Client: How can an antibody grip a surface that mixes positively charged arginines with exposed nonpolar side chains? My target is an ArnR1-like winged helix-turn-helix domain-containing protein from Caldivirga.

Target: MVRRRSRVEIIMEILEYLSEGCSKPTKMSMALNLAYDRLDQMLQQLRGNGLVTYDGDSFCITHKGLELLREYQRFRRLAKSLGIDL

Starting Fv: VH: EVQLVQSGAEVKKPGASVKVSCKASGYTFTSYYMHWVRQAPGQGLEWIGYIDPEDGATTYRRKFQGRVTMTADTSTSTVYMELSSLRSEDTAVYYCARKEPSSTWLDYWGQGTLVTVSS VL: DVQVTQSPSSLSASVGDRVTITCRSSQSLSDSNGKDYLSWYLHKPGKAPQLLIYEASNRASGVPDRFSGSGSGTDFTLTISSLQPEDFATYYCQQNLTYIYTFGQGTKVEIK

Computed backbone of the complex, before any changes:
Amino acid sequence: MVRRRSRVEIIMEILEYLSEGCSKPTKMSMALNLAYDRLDQMLQQLRGNGLVTYDGDSFCITHKGLELLREYQRFRRLAKSLGIDL
Amino acid sequence: EVQLVQSGAEVKKPGASVKVSCKASGYTFTSYYMHWVRQAPGQGLEWIGYIDPEDGATTYRRKFQGRVTMTADTSTSTVYMELSSLRSEDTAVYYCARKEPSSTWLDYWGQGTLVTVSS
Amino acid sequence: DVQVTQSPSSLSASVGDRVTITCRSSQSLSDSNGKDYLSWYLHKPGKAPQLLIYEASNRASGVPDRFSGSGSGTDFTLTISSLQPEDFATYYCQQNLTYIYTFGQGTKVEIK
Repeated sequence: MVRRRSRVEIIMEILEYLSEGCSKPTKMSMALNLAYDRLDQMLQQLRGNGLVTYDGDSFCITHKGLELLREYQRFRRLAKSLGIDL
Repeated sequence: EVQLVQSGAEVKKPGASVKVSCKASGYTFTSYYMHWVRQAPGQGLEWIGYIDPEDGATTYRRKFQGRVTMTADTSTSTVYMELSSLRSEDTAVYYCARKEPSSTWLDYWGQGTLVTVSS
Repeated sequence: DVQVTQSPSSLSASVGDRVTITCRSSQSLSDSNGKDYLSWYLHKPGKAPQLLIYEASNRASGVPDRFSGSGSGTDFTLTISSLQPEDFATYYCQQNLTYIYTFGQGTKVEIK
């Protein structure tokens, strides 16, 4: 059975990818193994929440988006140290 | 008084590595992120990445991934940036700069470290 | 990446002159709350860069009130109301809307 990524996992993969540089949706679709339409829906939601910006060409992570990613990473490390597998 | 004091200028050959230090004083070292920014001769400022000294977490700009390593030593309040596989285009002045986690600007900078890469 | 472009690249002025420097961004630097993510720095050779203005218009601690920032969205201005001899430097704008920081190419201010 192929394990599906949760919506939260995919969001954090998008944010992590963008934390290293701005990117076009087509490159992100390939890099993250996401159908373009699904990726676009998630990007528009992230943009609407102020977690990413779009300049007509590329998406970039905001400071709010990076801080959400950092909190997620801290949570996962704490859970792992306590023996909780996420 | 917040101060960031960087190590002295370095001359390196292509293919070598360089490790620049940034010693912080006048504030709680682990409460602020440390960023690195460089400026090549005749070029603009270029962001490299950052480290959180509290837990050692790092993020590097994609073009530097695999060549840059940032570390923090809380006992000496010092951040290090190591850049490997040096090329002539890595010749630049390298700055450390502090950021409060809740802010978006770099409030205090080091004096800069000139790294010259020449054959 | 978000591009920011300064104008002019250099200028000459006399002590006491009013100096303006502009910065234009490739995209709006405003968030939904109207906050503008644009900073200004002063840099002299061999010295640490110094933060002058954050969030487009707020002076950093210890910065003289002759320095002011204005503008919103894509167009921003740094103004020095009465140029002093110590203001001979290169000035940079920086967008910090995105975590991938980008900087203007700089404006060198020379005393005439």

Consultant: Charged groups need polar partners when they leave water, while nonpolar ones favor close packing. All structures and binding effects here are computed and await experimental confirmation. Numbering is sequential along each chain; binder residues carry VH or VL, and the rest are the target's.

Client: What happens with VH Thr104→His and VL Thr98→Met?

Consultant: Computed binding goes down sharply. The threonines rest against target His63 and Cys60, respectively. Bulkier replacements may not fit, but the variant has no reliable pose to confirm that.

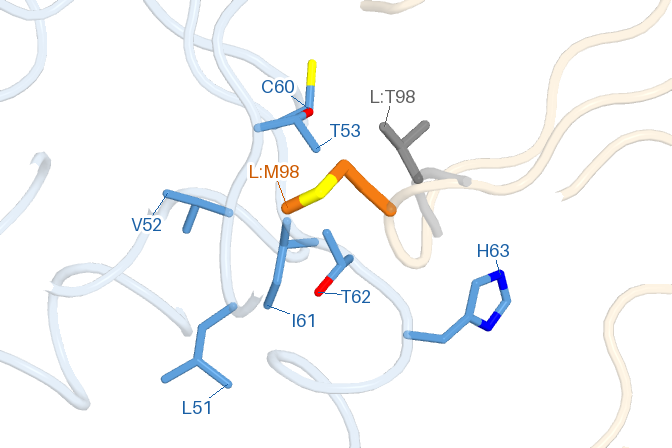
VL Thr98→Met near target Cys60 and His63, overlaid on the earlier pose, with the old side chain gray, the new orange and the target blue. Here and below, any dashes link polar atoms that lie close in one sampled model; the text goes by what most predictions agree on, which may be fewer bonds.

Client: And VH Tyr50→Ala with VH Asp52→Tyr?

Consultant: A predicted gain, making this the current lead. VH Ala50 gives up contact with target Leu66. VH Tyr52 lies against Arg70, replacing salt bridges to Arg70 and Arg74, while VH Asp55 picks up Arg74. Neither substitution can be credited alone.

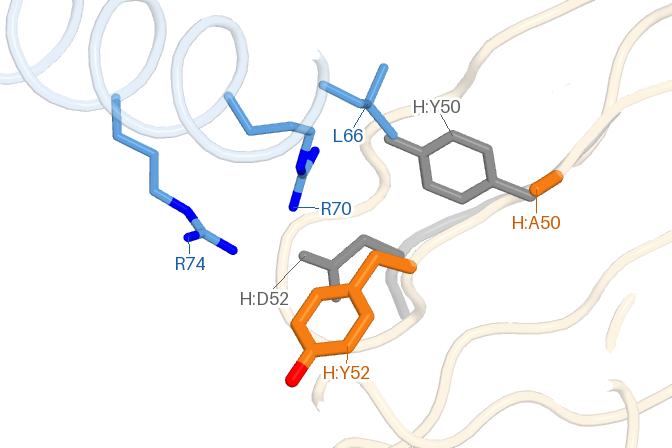
VH Tyr50→Ala and VH Asp52→Tyr with target Leu66, Arg70 and Arg74.

Client: What about VH Tyr52→Ser?

Consultant: It is expected to hurt. The ring's packing on target Arg70 disappears, as does the VH Asp55 bridge to that arginine. A new hydrogen bond from VH Thr59 to Arg70 apparently cannot compensate in this setting.

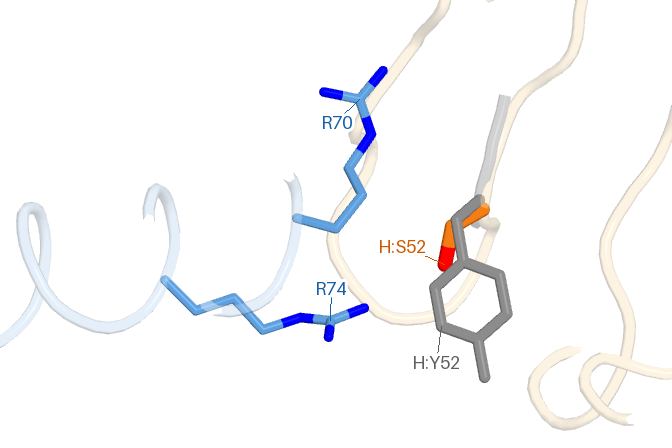
VH Tyr52→Ser beside target Arg70 and Arg74.

Client: VH Pro101→Ile with VH Thr104→Leu?

Consultant: A large predicted loss. The proline only grazes target Glu67, and the threonine meets His63. The variant cannot be placed confidently, so the cause is unclear.

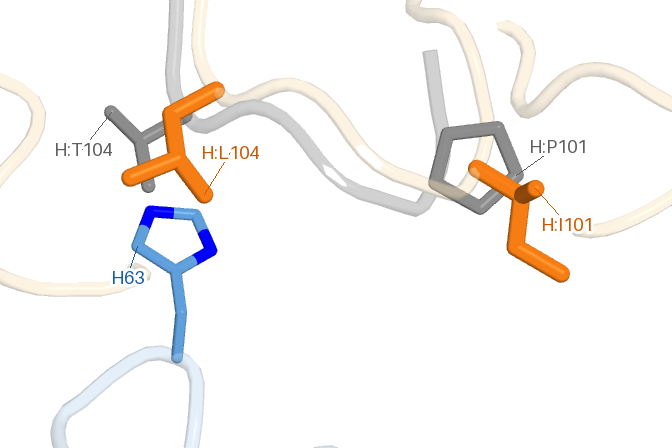
VH Pro101→Ile and VH Thr104→Leu near target His63.

Client: How about VH Tyr52→Ser, VH Ala57→Phe and VL Thr98→Val?

Consultant: Computed binding goes up greatly, and this becomes the current lead. Where alanine hardly reaches target Arg70, VH Phe57 covers Leu66, Leu69, Arg70 and Gln73. VH Ser52 replaces ring packing with a hydrogen bond to Arg70, which also gains a salt bridge from VH Glu54. VL Val98 loses a backbone hydrogen bond with His63 but extends its packing from Cys60 to Thr53, Ile61 and Thr62. Burying nonpolar surface on both helix and strand plausibly helps, though the contributions are not separated.

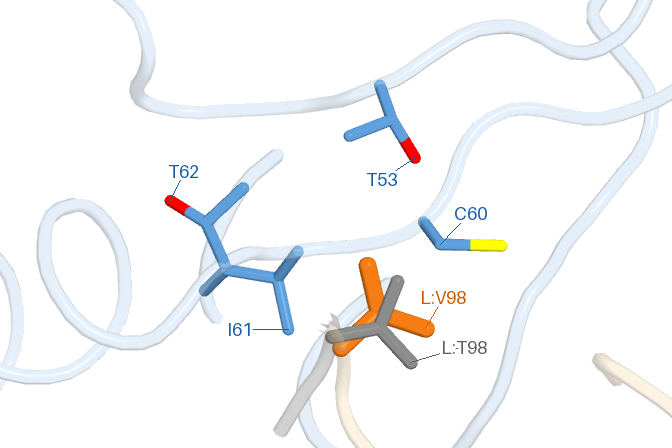
VL Thr98→Val with target Thr53, Cys60, Ile61 and Thr62.

Client: VH Phe57→Tyr and VH Thr59→Lys?

Consultant: Much less likely to bind, by the model. VH Tyr57 keeps only target Arg70, perhaps because its hydroxyl suits the leucine patch poorly. VH Lys59 still hydrogen-bonds to Ser19 but loses threonine's contact with Leu66, so either could be responsible.

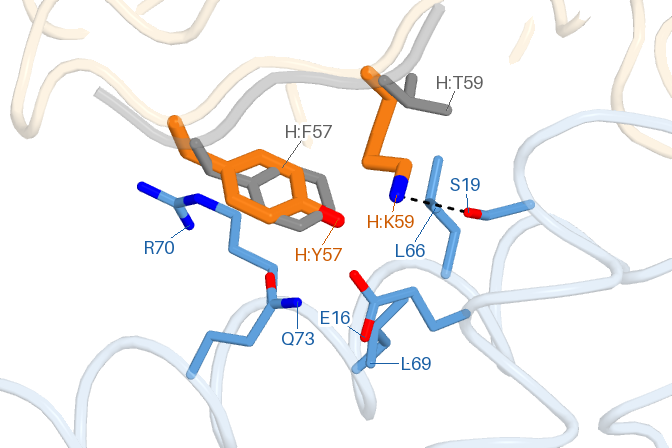
VH Phe57→Tyr and VH Thr59→Lys with target Ser19, Leu66, Leu69 and Arg70.

Client: What do VH Asp55→Gly and VL Tyr99→Phe do?

Consultant: They are predicted to be deleterious. Glycine forfeits salt bridges to target Arg70, Arg74 and Arg77. Phenylalanine keeps the backbone pairing with Ile61, but loses the packing there and the hydrogen bond to His63.

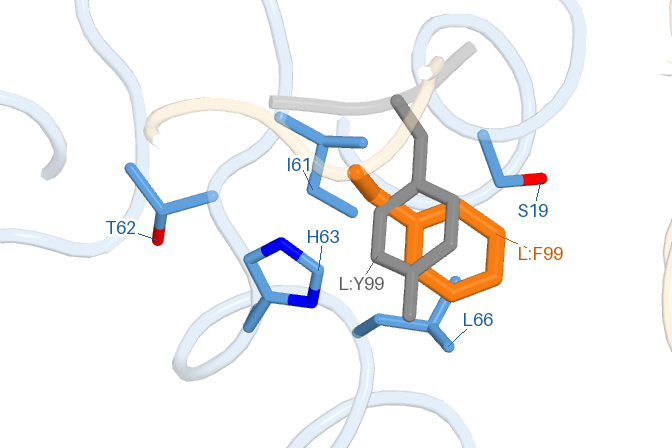
VL Tyr99→Phe among target Ile61, His63 and Leu66.

Client: And VH Ser52→Asp with VL Tyr99→Arg?

Consultant: Computed binding drops steeply. The serine hydrogen-bonds to target Arg70, and the tyrosine nestles among Ile61, His63 and Leu66. Arginine may suit that largely nonpolar spot badly, but no dependable pose emerges.

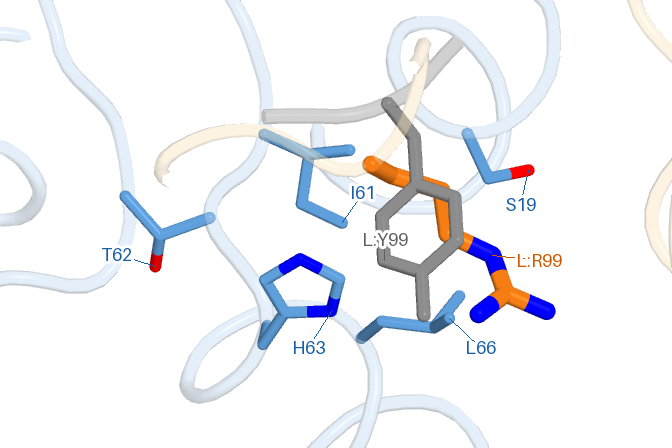
VL Tyr99→Arg near target Ile61, His63 and Leu66.

Client: VH Ala50→Ile alone?

Consultant: It is predicted to be beneficial and joins the current lead. Neither residue steadily touches the target, and VL Val98 loses contact with Thr62, so contacts do not explain the gain. Isoleucine might support the neighboring binder loops.

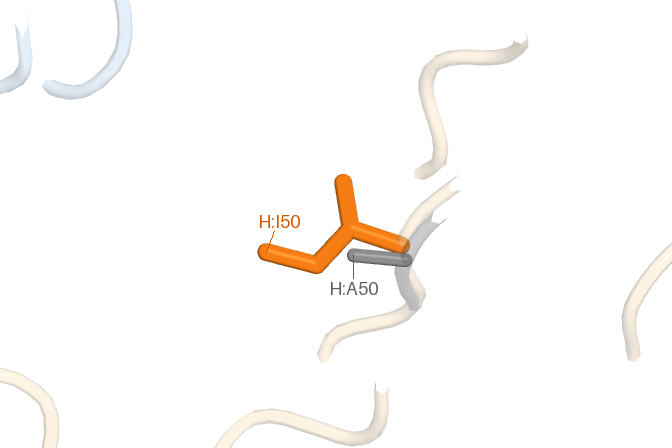
VH Ala50→Ile, with no target residue close enough to draw.

Client: What about VH Thr104→Ser?

Consultant: Predicted to be neutral, so the current lead keeps threonine. Both sit against target His63, suggesting that the extra methyl group matters little.

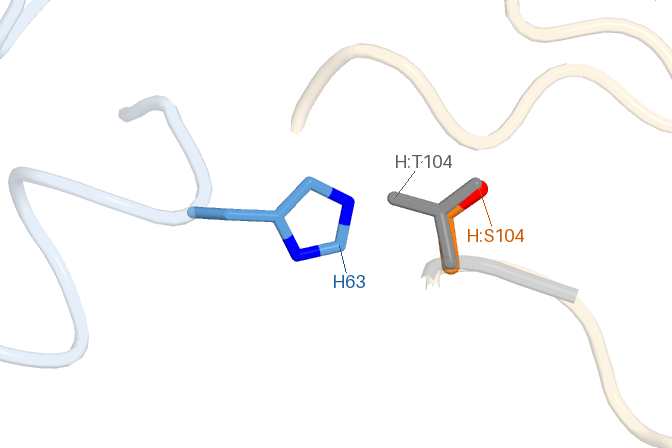
VH Thr104→Ser beside target His63.

Client: VH Tyr33→Phe, VH Asp55→Gln and VL Tyr99→Phe?

Consultant: These are expected to hurt badly. Both rings keep their packing, but VH Phe33 loses hydrogen bonds to target Glu67 and Arg70, and VL Phe99 loses that to His63. VH Gln55 retains a backbone hydrogen bond with Arg77 but no salt bridges, and those of VH Glu54 vanish too. Packing alone seems unable to replace this polar network.

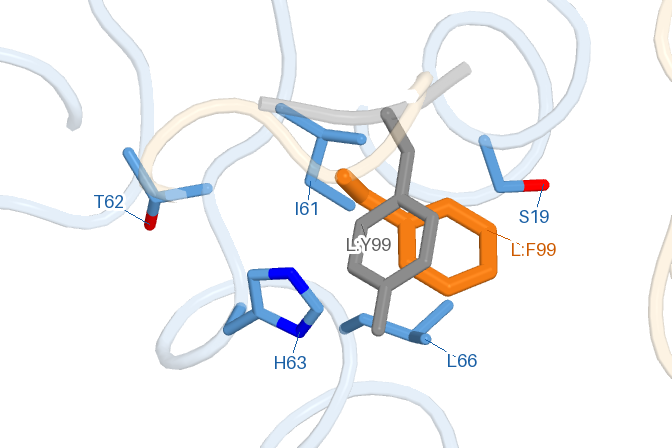
VL Tyr99→Phe with target Ile61, His63 and Leu66.

Client: How do VH Phe57→Ala, VH Thr104→Ser and VL Val98→Ile fare?

Consultant: A large predicted loss. Alanine abandons the patch around target Leu66 and Leu69, leaving a backbone hydrogen bond with Arg70. Isoleucine keeps Thr53 and Cys60 but loses Ile61. Since VH Ser104 is neutral alone, suspicion falls on the other substitutions.

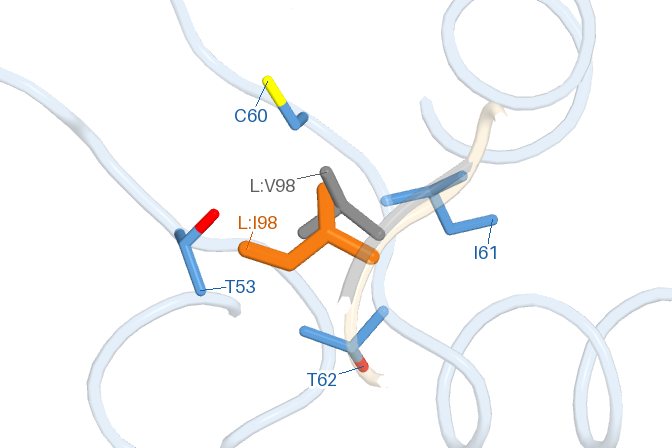
VL Val98→Ile near target Thr53, Cys60 and Ile61.

Client: VH Glu54→Thr, VH Asp55→Thr and VL Leu97→Gly?

Consultant: Computed binding falls a long way. The threonines cannot replace the acids' salt bridges to target Arg70, Arg74 and Arg77. VL position 97 only brushes Thr62 and His63 either way, so lost charge is the likelier cause.

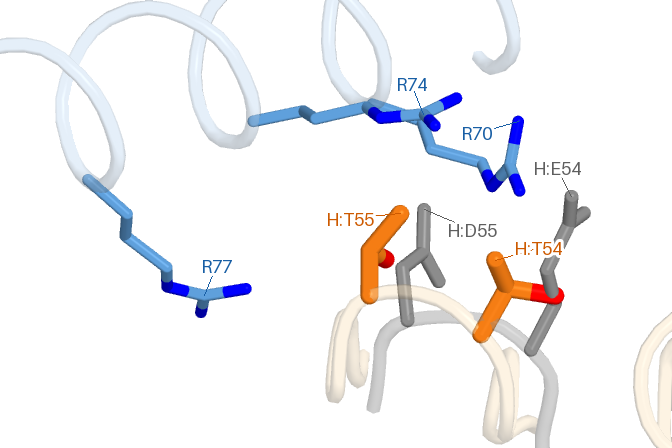
VH Glu54→Thr and VH Asp55→Thr with target Arg70, Arg74 and Arg77.

Client: And VH Glu54→Gln by itself?

Consultant: Computed binding is about unchanged, and the current lead stays. A hydrogen bond to target Arg70 replaces bridges to Arg70 and Arg74. This charge appears dispensable while VH Asp55 remains.

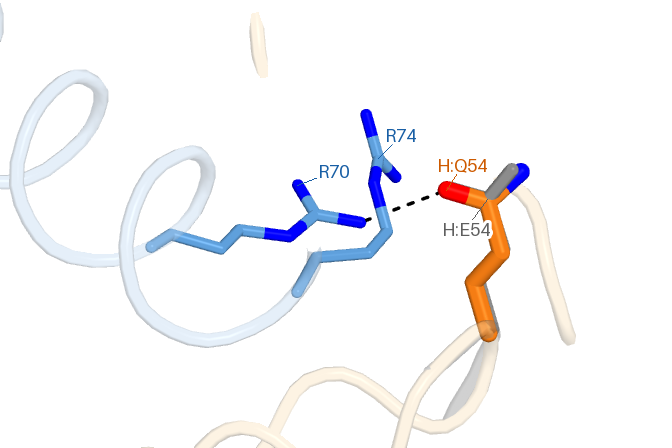
VH Glu54→Gln beside target Arg70 and Arg74.

Client: What of VL Asn96→Arg, VL Val98→Ile and VL Tyr99→Arg?

Consultant: Far less likely to bind, by the model. The existing residues hold target Thr53, Cys60, Ile61, His63 and Leu66. Long, charged side chains could disrupt that fit, though the variant's placement is too uncertain to tell.

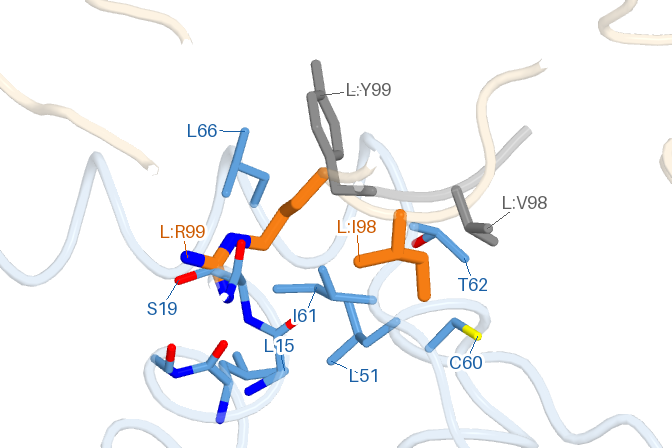
VL Val98→Ile and VL Tyr99→Arg, overlaid on the earlier pose, near target Ser19, Cys60, Ile61 and Leu66.

Client: VH Tyr33→His, VL Tyr99→His and VL Tyr101→Ser?

Consultant: Together they are predicted to be strongly deleterious. VH His33 still touches target Arg70 but lacks the hydrogen bonds to it and Glu67. VL His99 keeps the Ile61 backbone pairing, yet both it and VL Ser101 lose His63, which suggests that the tyrosines' reach matters.

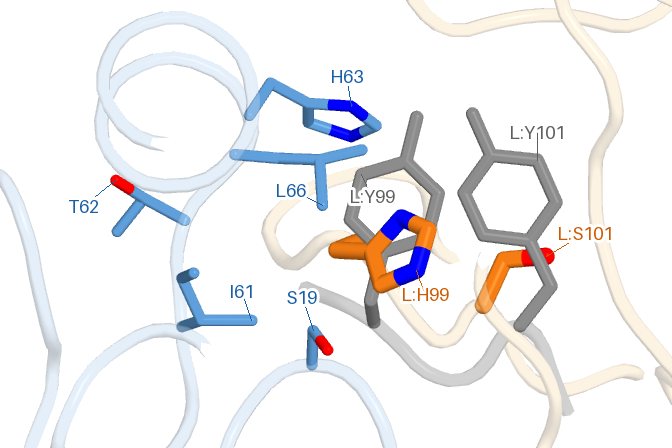
VL Tyr99→His and VL Tyr101→Ser with target Ser19, Ile61, His63 and Leu66.

Client: What about VH Ser52→Asp alone?

Consultant: Computed binding goes down sharply. Aspartate trades serine's hydrogen bond for salt bridges to target Arg70 and Arg74, but VH Tyr33 loses Arg70 and VH Asp55 loses its bridge to Arg74. Another acid may simply compete for arginines that already have partners.

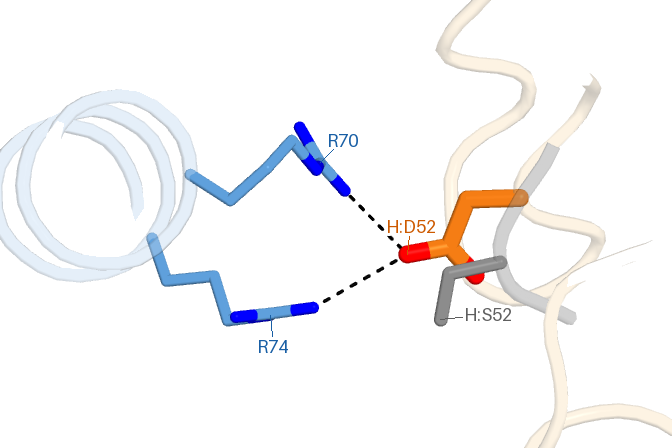
VH Ser52→Asp beside target Arg70 and Arg74.

Client: Which design comes out best overall?

Consultant: The one carrying VH Tyr50→Ile, VH Asp52→Ser, VH Ala57→Phe and VL Thr98→Val, a large predicted gain over the start.

Final Fv: VH: EVQLVQSGAEVKKPGASVKVSCKASGYTFTSYYMHWVRQAPGQGLEWIGIISPEDGFTTYRRKFQGRVTMTADTSTSTVYMELSSLRSEDTAVYYCARKEPSSTWLDYWGQGTLVTVSS VL: DVQVTQSPSSLSASVGDRVTITCRSSQSLSDSNGKDYLSWYLHKPGKAPQLLIYEASNRASGVPDRFSGSGSGTDFTLTISSLQPEDFATYYCQQNLVYIYTFGQGTKVEIK

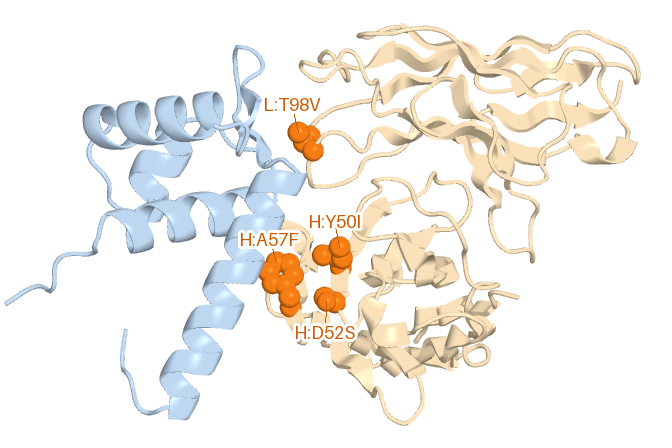
The final complex, with the target pale blue, the binder pale orange and side chains that differ from the start as orange spheres.

Client: So what does this target want from a binder?

Consultant: At target Arg70, Arg74 and Arg77, the predictions favor well-placed polar partners: an acid at VH 55, a hydrogen-bonding tyrosine at VH 33, and serine at VH 52 once VH Phe57 is present. For nonpolar packing, they favor that phenylalanine over Leu66 and Leu69, and VL Val98 against Thr53, Cys60 and Ile61. VL Tyr99 pairs with the Ile61 backbone and joins VL Tyr101 and a small VH 104 residue around His63. VH Ile50 is expected to help without steady target contact, and VH 54 tolerates glutamine.

The predictions disfavor an extra acid at VH 52, removing the acid at VH 55, alanine or tyrosine at VH 57, bulk at VH 104 and arginine at VL 99. Only the first of those warnings rests on an isolated substitution; the others are inferred from combinations.